# Reshaping a nanobody against ribonuclease VapC

The target is ribonuclease VapC from Alphaproteobacteria. Its site is mostly helical, with nonpolar side chains set among polar and charged ones.

Target sequence: MIVDTNVLVRAWSGDDERQALQARSQITAAERVFVSNTALCEFVWVARQIYRQKRVDIAQAIRLLIADERIIVDRPAIEEGLAFLDAGGDFADGVIEFEGRKLGGDTFVTFDKRAASIIRAKGRECVLLSAD

Starting nanobody (VHH): EVQLVESGGGLVQPGRSLTLSCAASGSISDLYLVGWYRQAPGKQRELVAAIVRDIIYYADSVKGRFTISRDNAKNSIYLQMNSLRPEDTALYYCARTAEPGSDKYYWGQGTQVTVSS

Structure prediction before any mutation:
Amino acid sequence: MIVDTNVLVRAWSGDDERQALQARSQITAAERVFVSNTALCEFVWVARQIYRQKRVDIAQAIRLLIADERIIVDRPAIEEGLAFLDAGGDFADGVIEFEGRKLGGDTFVTFDKRAASIIRAKGRECVLLSAD
Amino acid sequence: EVQLVESGGGLVQPGRSLTLSCAASGSISDLYLVGWYRQAPGKQRELVAAIVRDIIYYADSVKGRFTISRDNAKNSIYLQMNSLRPEDTALYYCARTAEPGSDKYYWGQGTQVTVSS
């Protein structure tokens, strides 16, 4: 079973009781649940932007999700995203940087000062562009 | 840069309906988060409804009464407000993310909705 972002949001938020029940029932019944990097990045952004959730609470939600062996994710990528959340950054920046390195890239290019700071603190190459 | 212009506000009696419209000077494709926020006097601006792709959110106070939609061909965002209550009285703002996935927003000037007996 492959889940989209809305299934994750409904299962996690519970703000639509009927849809939450359906989403949770499907996830619970499946032998394997596949969650893409794209779906998780969008989930985190929705949780931050719409539901105004703290980074620590989102990181905990993701850690609980991936602790279940039935949940199939790109674990190294998700761990980089979690490291960004823990450092006060954006989950997606960690996943994007990891995906680029996996493909053979070596320099992260961003307009985001916090993302650049986090990458440089890890000893990785980063170019910070001006948004001004 | 995108300009957003709201319209459709007004004074209505409780239980009535209004449709708010927001005309955008640029794209409101499915990749952008678009939404309606409101601010009552002396209160903080709060999210009312938002849509990005197939993800739709409503604040608990408006669920079942309000419907957000977008028309990409007309670069327009709508808020259908049914069964209006006095507590829905606020200045309503249309918003779009500056870029897909961005934390920054473009805002309209707002349109006043007043629900009074």

Every structure and binding outcome here comes from computation, and none from measurement. Numbering is sequential along each chain and follows no antibody scheme.

The nanobody meets target Trp45, Val46, Ile50 and Tyr51, along with their polar neighbours Glu42 and Gln49, mainly through its CDR2 and CDR3 loops. Each trial mutates the template, meaning the best design so far.

## 1. R53H + S102F + D103G

How does R53H + S102F + D103G alter the interaction with VapC?

The predicted interaction is diminished. In the template, Arg53 forms a salt bridge with target Glu42, Asp103 hydrogen-bonds to target Gln49, and Ser102 only grazes the surface. The variant cannot be placed reliably, but removing both polar partners is a plausible cost.

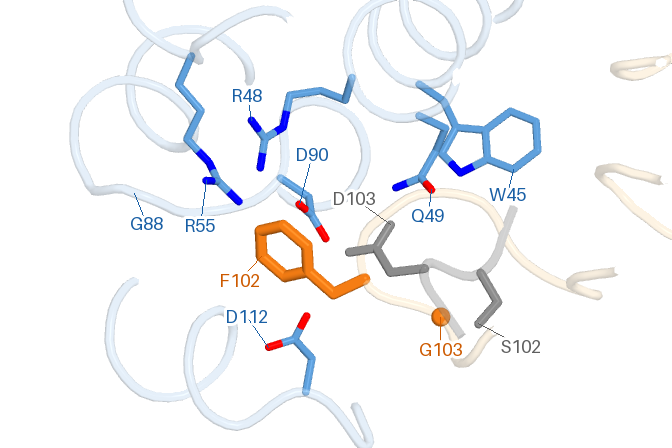
S102F + D103G overlaid on the template's pose, with old side chains gray, new ones orange, and target residues including Trp45, Gln49 and Asp90 blue. The close-ups each come from a single predicted structure, whose polar contacts are dashed; the discussion ignores those that don't recur across predictions.

## 2. I55V + I56Y + S102E

Relative to the template, is I55V + I56Y + S102E a tighter or a looser binder?

Looser, as modelled, with no dependable pose. Binder Ile55 rests against target Thr5, Asn6, Glu42 and Val46, a space that the shorter valine may underfill. Binder Ile56 bonds to target Arg10 through its backbone, so the effect of tyrosine is unclear, as is that of the new charge at 102.

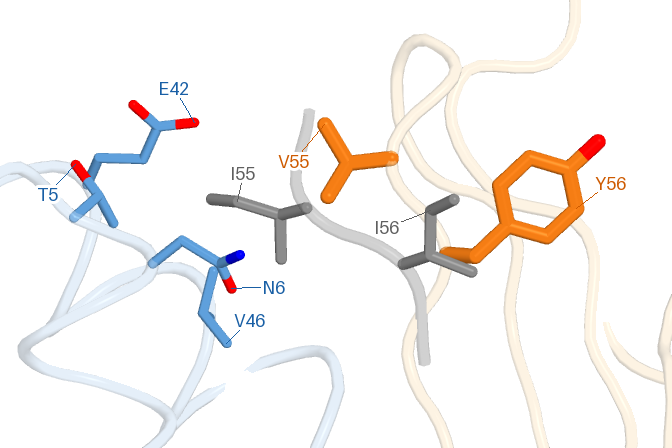
I55V + I56Y with target Thr5, Asn6, Glu42 and Val46.

## 3. D54E + I56T + T97A

Would the nanobody bind better or worse after D54E + I56T + T97A?

Worse, the prediction suggests. Binder Asp54 lies near the similarly charged target Asp4, and glutamate keeps that charge. Alanine trims binder Thr97, which touches target Trp45, while threonine makes position 56 more polar. Lost packing may contribute, though the new contacts are uncertain.

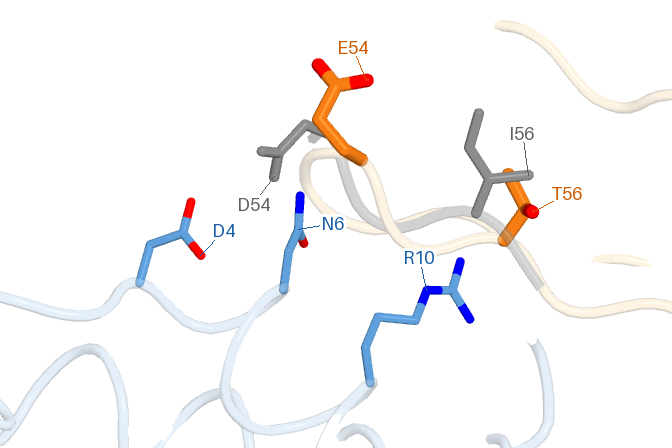
D54E + I56T with target Asp4, Asn6 and Arg10.

## 4. Y57H + D103F

Does Y57H + D103F bind at least as well as the template?

No, it is predicted to fall short, and its placement is unresolved. Binder Tyr57 lies against target Ile50 and Tyr51, which a smaller, more polar histidine may cover less well. Phenylalanine at 103 removes a negative charge near target Asp90, but its side chain cannot hydrogen-bond to Gln49.

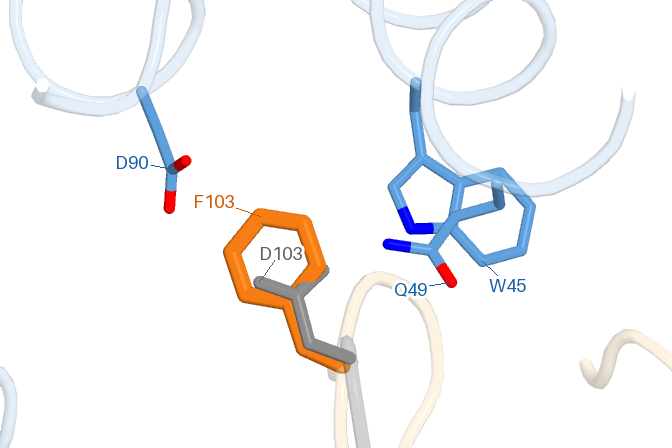
D103F overlaid on the template's pose, with target Trp45, Gln49 and Asp90.

## 5. D54Q + D103N

Is D54Q + D103N expected to strengthen, weaken or preserve binding?

It weakens binding, by the computed estimate. Both binder aspartates sit near acidic target residues, Asp4 and Asp90 respectively, so neutral amides might have eased repulsion. No clear binding arrangement emerges, and the contacts do not explain the loss.

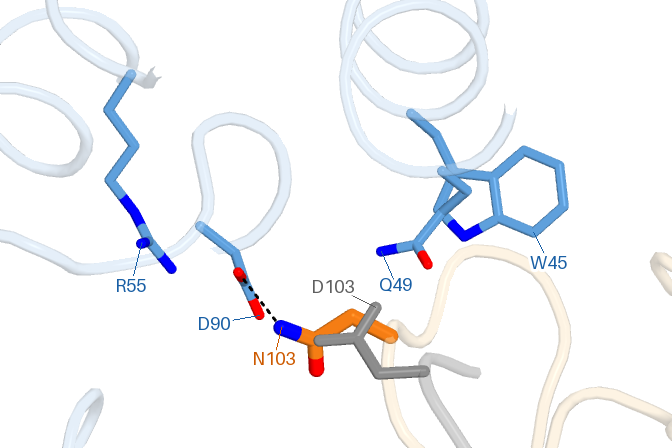
D103N with target Trp45, Gln49, Arg55 and Asp90.

## 6. V52I + Y57L

Does V52I + Y57L give VapC a stronger partner than the template?

No, a weaker one is predicted. Binder Val52 touches target Trp45, and isoleucine enlarges it only a little. Leucine at 57 removes the aromatic ring that meets target Ile50 and Tyr51. That may matter more, but the variant's fit is uncertain and neither mutation is tested alone.

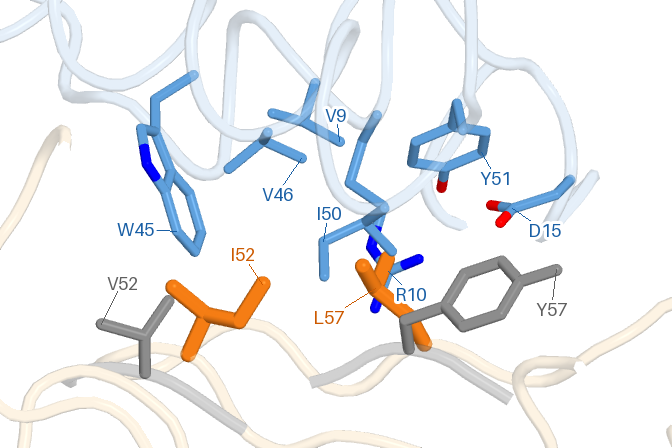
V52I + Y57L with target Trp45, Val46, Ile50 and Tyr51.

## 7. R53L + Y57W + S102G

What does R53L + Y57W + S102G do to the interaction?

It diminishes the modelled interaction and leaves the pose in doubt. Leucine cannot keep binder Arg53's salt bridge to target Glu42. Tryptophan may fit poorly where binder Tyr57 meets target Ile50 and Tyr51, and glycine could make CDR3 more flexible.

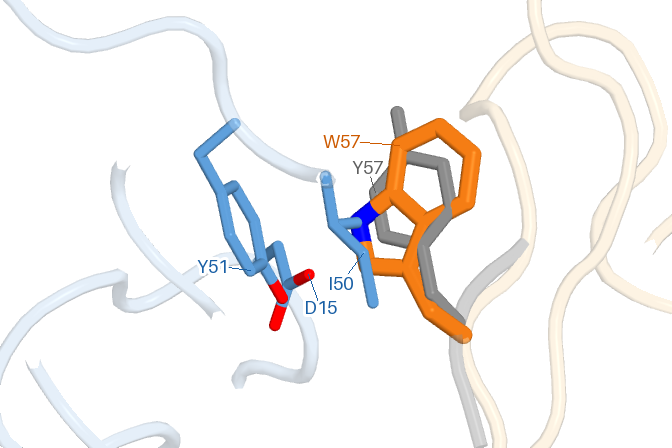
Y57W overlaid on the template's pose, with target Asp15, Ile50 and Tyr51.

## 8. I55R + Y57W

Is I55R + Y57W tighter or looser than the template?

Looser, by prediction. Arginine brings a long, charged side chain to the spot where binder Ile55 nestles against target Val46, and tryptophan again enlarges position 57. Burying that charge could be costly even with target Glu42 nearby, although no trustworthy structure shows this.

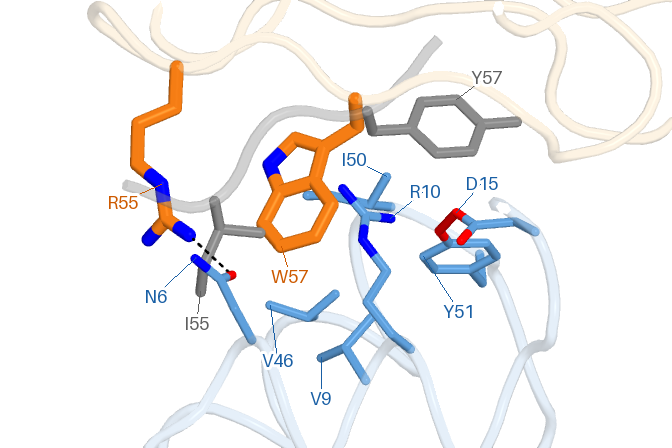
I55R + Y57W with target Asn6, Val46, Ile50 and Tyr51.

## 9. I55N + I56W + D103Y

Would binding be better or worse after I55N + I56W + D103Y?

Worse, as computed, so the starting design remains the template. Asparagine puts a polar amide in place of binder Ile55's nonpolar packing surface. Bulky rings replace binder Ile56, by target Arg10, and Asp103, the partner of target Gln49. With the new contacts unknown, any of these could be responsible.

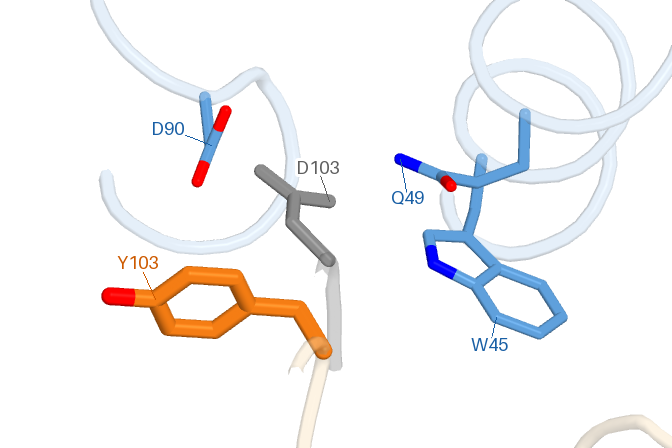
D103Y overlaid on the template's pose, with target Trp45, Gln49 and Asp90.

## 10. L31S + I55M + G101Y

If the template sets the bar, does L31S + I55M + G101Y clear it?

Yes, it surpasses it in predicted binding and becomes the template. Binder Gly101 offers only a backbone hydrogen bond to target Trp45, whereas Tyr101 presses against both Trp45 and Glu42. Binder Ser102 gains a backbone bond to Trp45, while Asp103 loses its bond to target Gln49.

Binder Met55 keeps isoleucine's target neighbours, and position 31 in CDR1 makes no lasting contact before or after. The added packing at 101 is a likely contributor, but the three mutations are not separated.

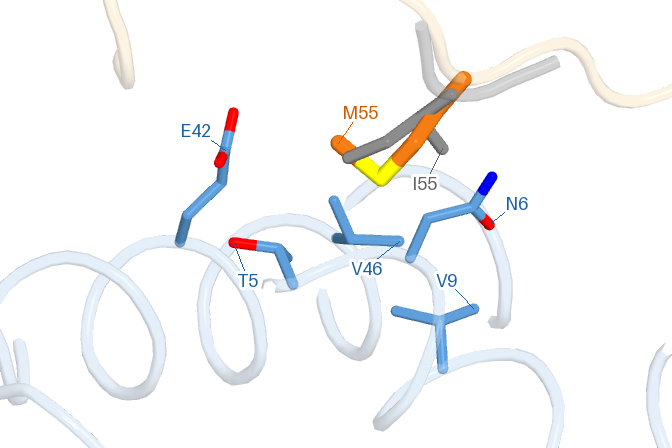
I55M with target Thr5, Asn6, Val9, Glu42 and Val46.

## 11. L33D + Y101R + S102N

At best estimate, does L33D + Y101R + S102N strengthen, weaken or preserve binding?

It greatly weakens predicted binding, and no convincing complex forms. Binder Leu33, in CDR1, covers target Trp45 and Ile50, a nonpolar patch that probably suits aspartate badly. Arginine also replaces the ring at 101 that meets target Glu42 and Trp45. Binder Ser102 bonds through its backbone, making asparagine's role harder to judge.

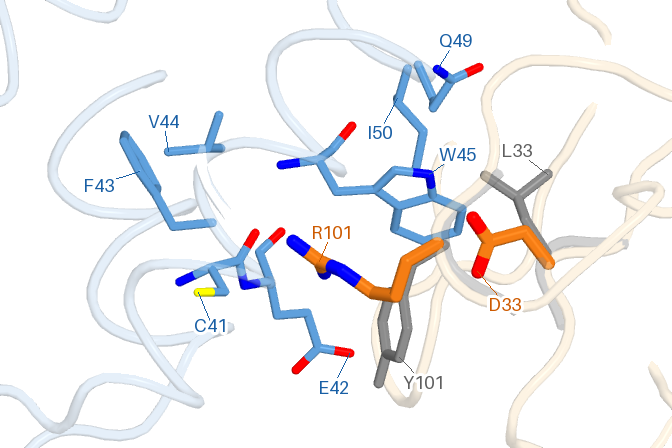
L33D + Y101R overlaid on the template's pose, with target Glu42, Trp45 and Ile50.

## 12. L33W + I56Y

Does VapC get a stronger partner from L33W + I56Y?

No, a far weaker one, as modelled. Tryptophan keeps binder position 33 largely nonpolar but may be too big for leucine's place against target Trp45 and Ile50. The variant's orientation is uncertain, and I56Y, near target Arg10 and also present in trial 2, may share the blame.

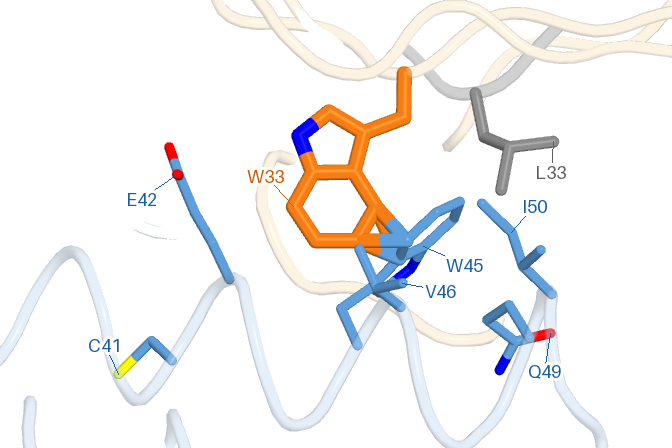
L33W with target Trp45, Val46, Gln49 and Ile50.

## 13. L33H + D54I + M55V

How does the interaction change with L33H + D54I + M55V?

The computed interaction is sharply diminished, with no settled pose. Histidine is more polar than the leucine beside target Trp45 and Ile50, and valine has less reach than methionine toward target Asn6 and Val46. Any benefit from removing binder Asp54's charge near target Asp4 appears to be outweighed.

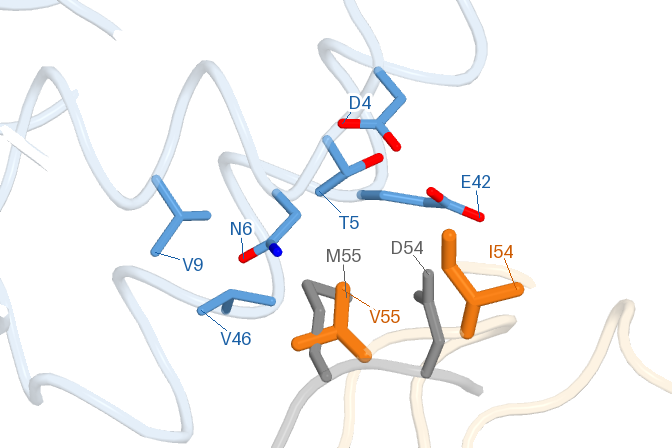
D54I + M55V with target Asp4, Thr5, Asn6 and Val46.

## 14. R53L + Y101G

Compared with the template, does R53L + Y101G bind more tightly or more loosely?

Far more loosely, by prediction. Binder Arg53 and Tyr101 both touch target Glu42, with arginine supplying the salt bridge and tyrosine also meeting Trp45. The new contacts cannot be read reliably, but losing both the charge and the ring probably strips support from this helix.

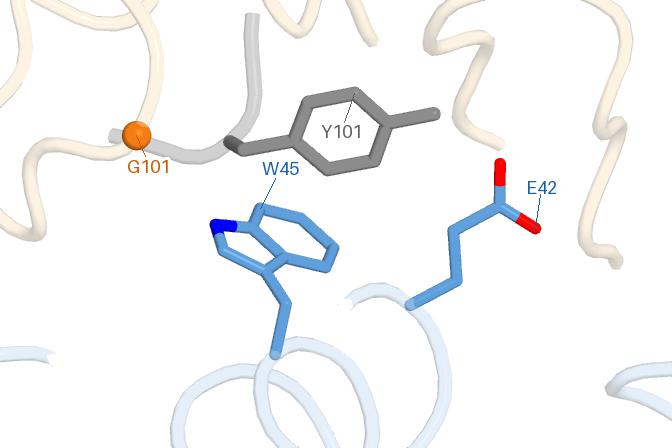
Y101G with target Glu42 and Trp45.

## 15. V52W + Y101M

Would the nanobody bind better or worse with V52W + Y101M?

Far better, as predicted, and both mutations are kept. Where binder Val52 reaches only target Trp45, the broad ring of Trp52 spans Thr5, Glu42, Trp45 and Val46. Binder Met55 gives up Thr5 and Glu42, suggesting that its flexible side chain makes room.

Binder Met101 retains tyrosine's packing against target Glu42 and Trp45 and adds a backbone hydrogen bond to Trp45. Fuller packing and the new bond may both contribute.

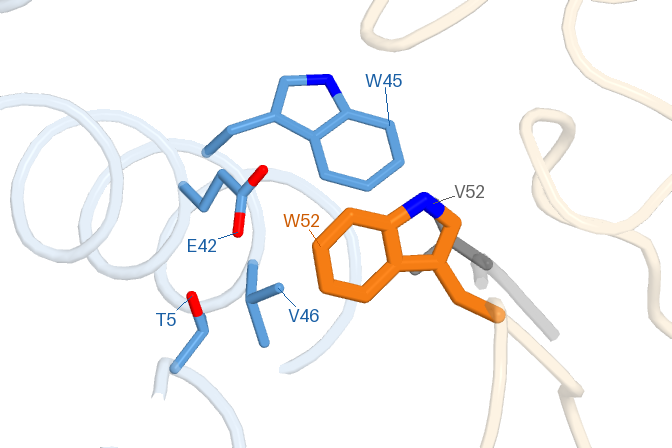
V52W with target Thr5, Glu42, Trp45 and Val46.

## The resulting design

The best design comes from trial 15. It carries L31S + V52W + I55M + G101M relative to the starting nanobody and is predicted to bind far better.

Final sequence: EVQLVESGGGLVQPGRSLTLSCAASGSISDSYLVGWYRQAPGKQRELVAAIWRDMIYYADSVKGRFTISRDNAKNSIYLQMNSLRPEDTALYYCARTAEPMSDKYYWGQGTQVTVSS

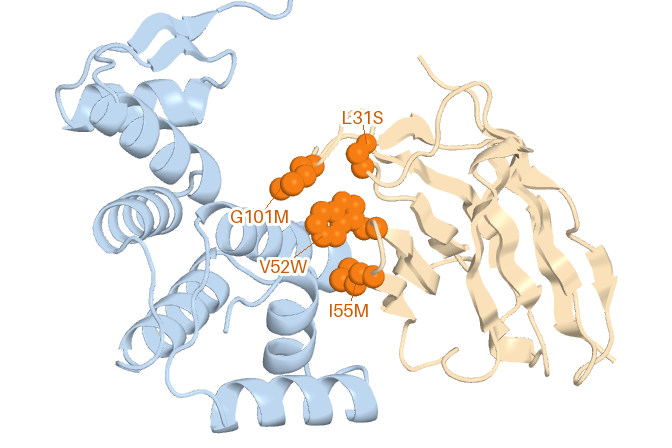
The whole final complex, with the target pale blue, the binder pale orange, and side chains that differ from the start as orange spheres.

## What does VapC want from a binder?

The predictions favor close, largely nonpolar packing around target Trp45 and Val46. The binder supplies it with a large aromatic at 52, flexible methionines at 55 and 101, and a medium-sized leucine at 33. Binder Tyr57 covers target Ile50 and Tyr51, with framework Leu47 also touching Ile50.

They also favor keeping the surrounding polar links, notably a positive Arg53 opposite target Glu42. Binder Tyr105 hydrogen-bonds to target Gln49, and binder Lys63 to the backbone of target Asp15. The binder's own backbone bonds to Arg10 from position 56 and to Trp45 from 101 and 102.

Designs fare worse with polar or oversized residues at 33, with short, polar or charged ones at 55, and with replacements of Arg53, Ile56 or Tyr57. No variant that removes the like charges at binder Asp54 or Asp103 improves on its template either. Because every trial combines mutations, these preferences are inferences about individual positions.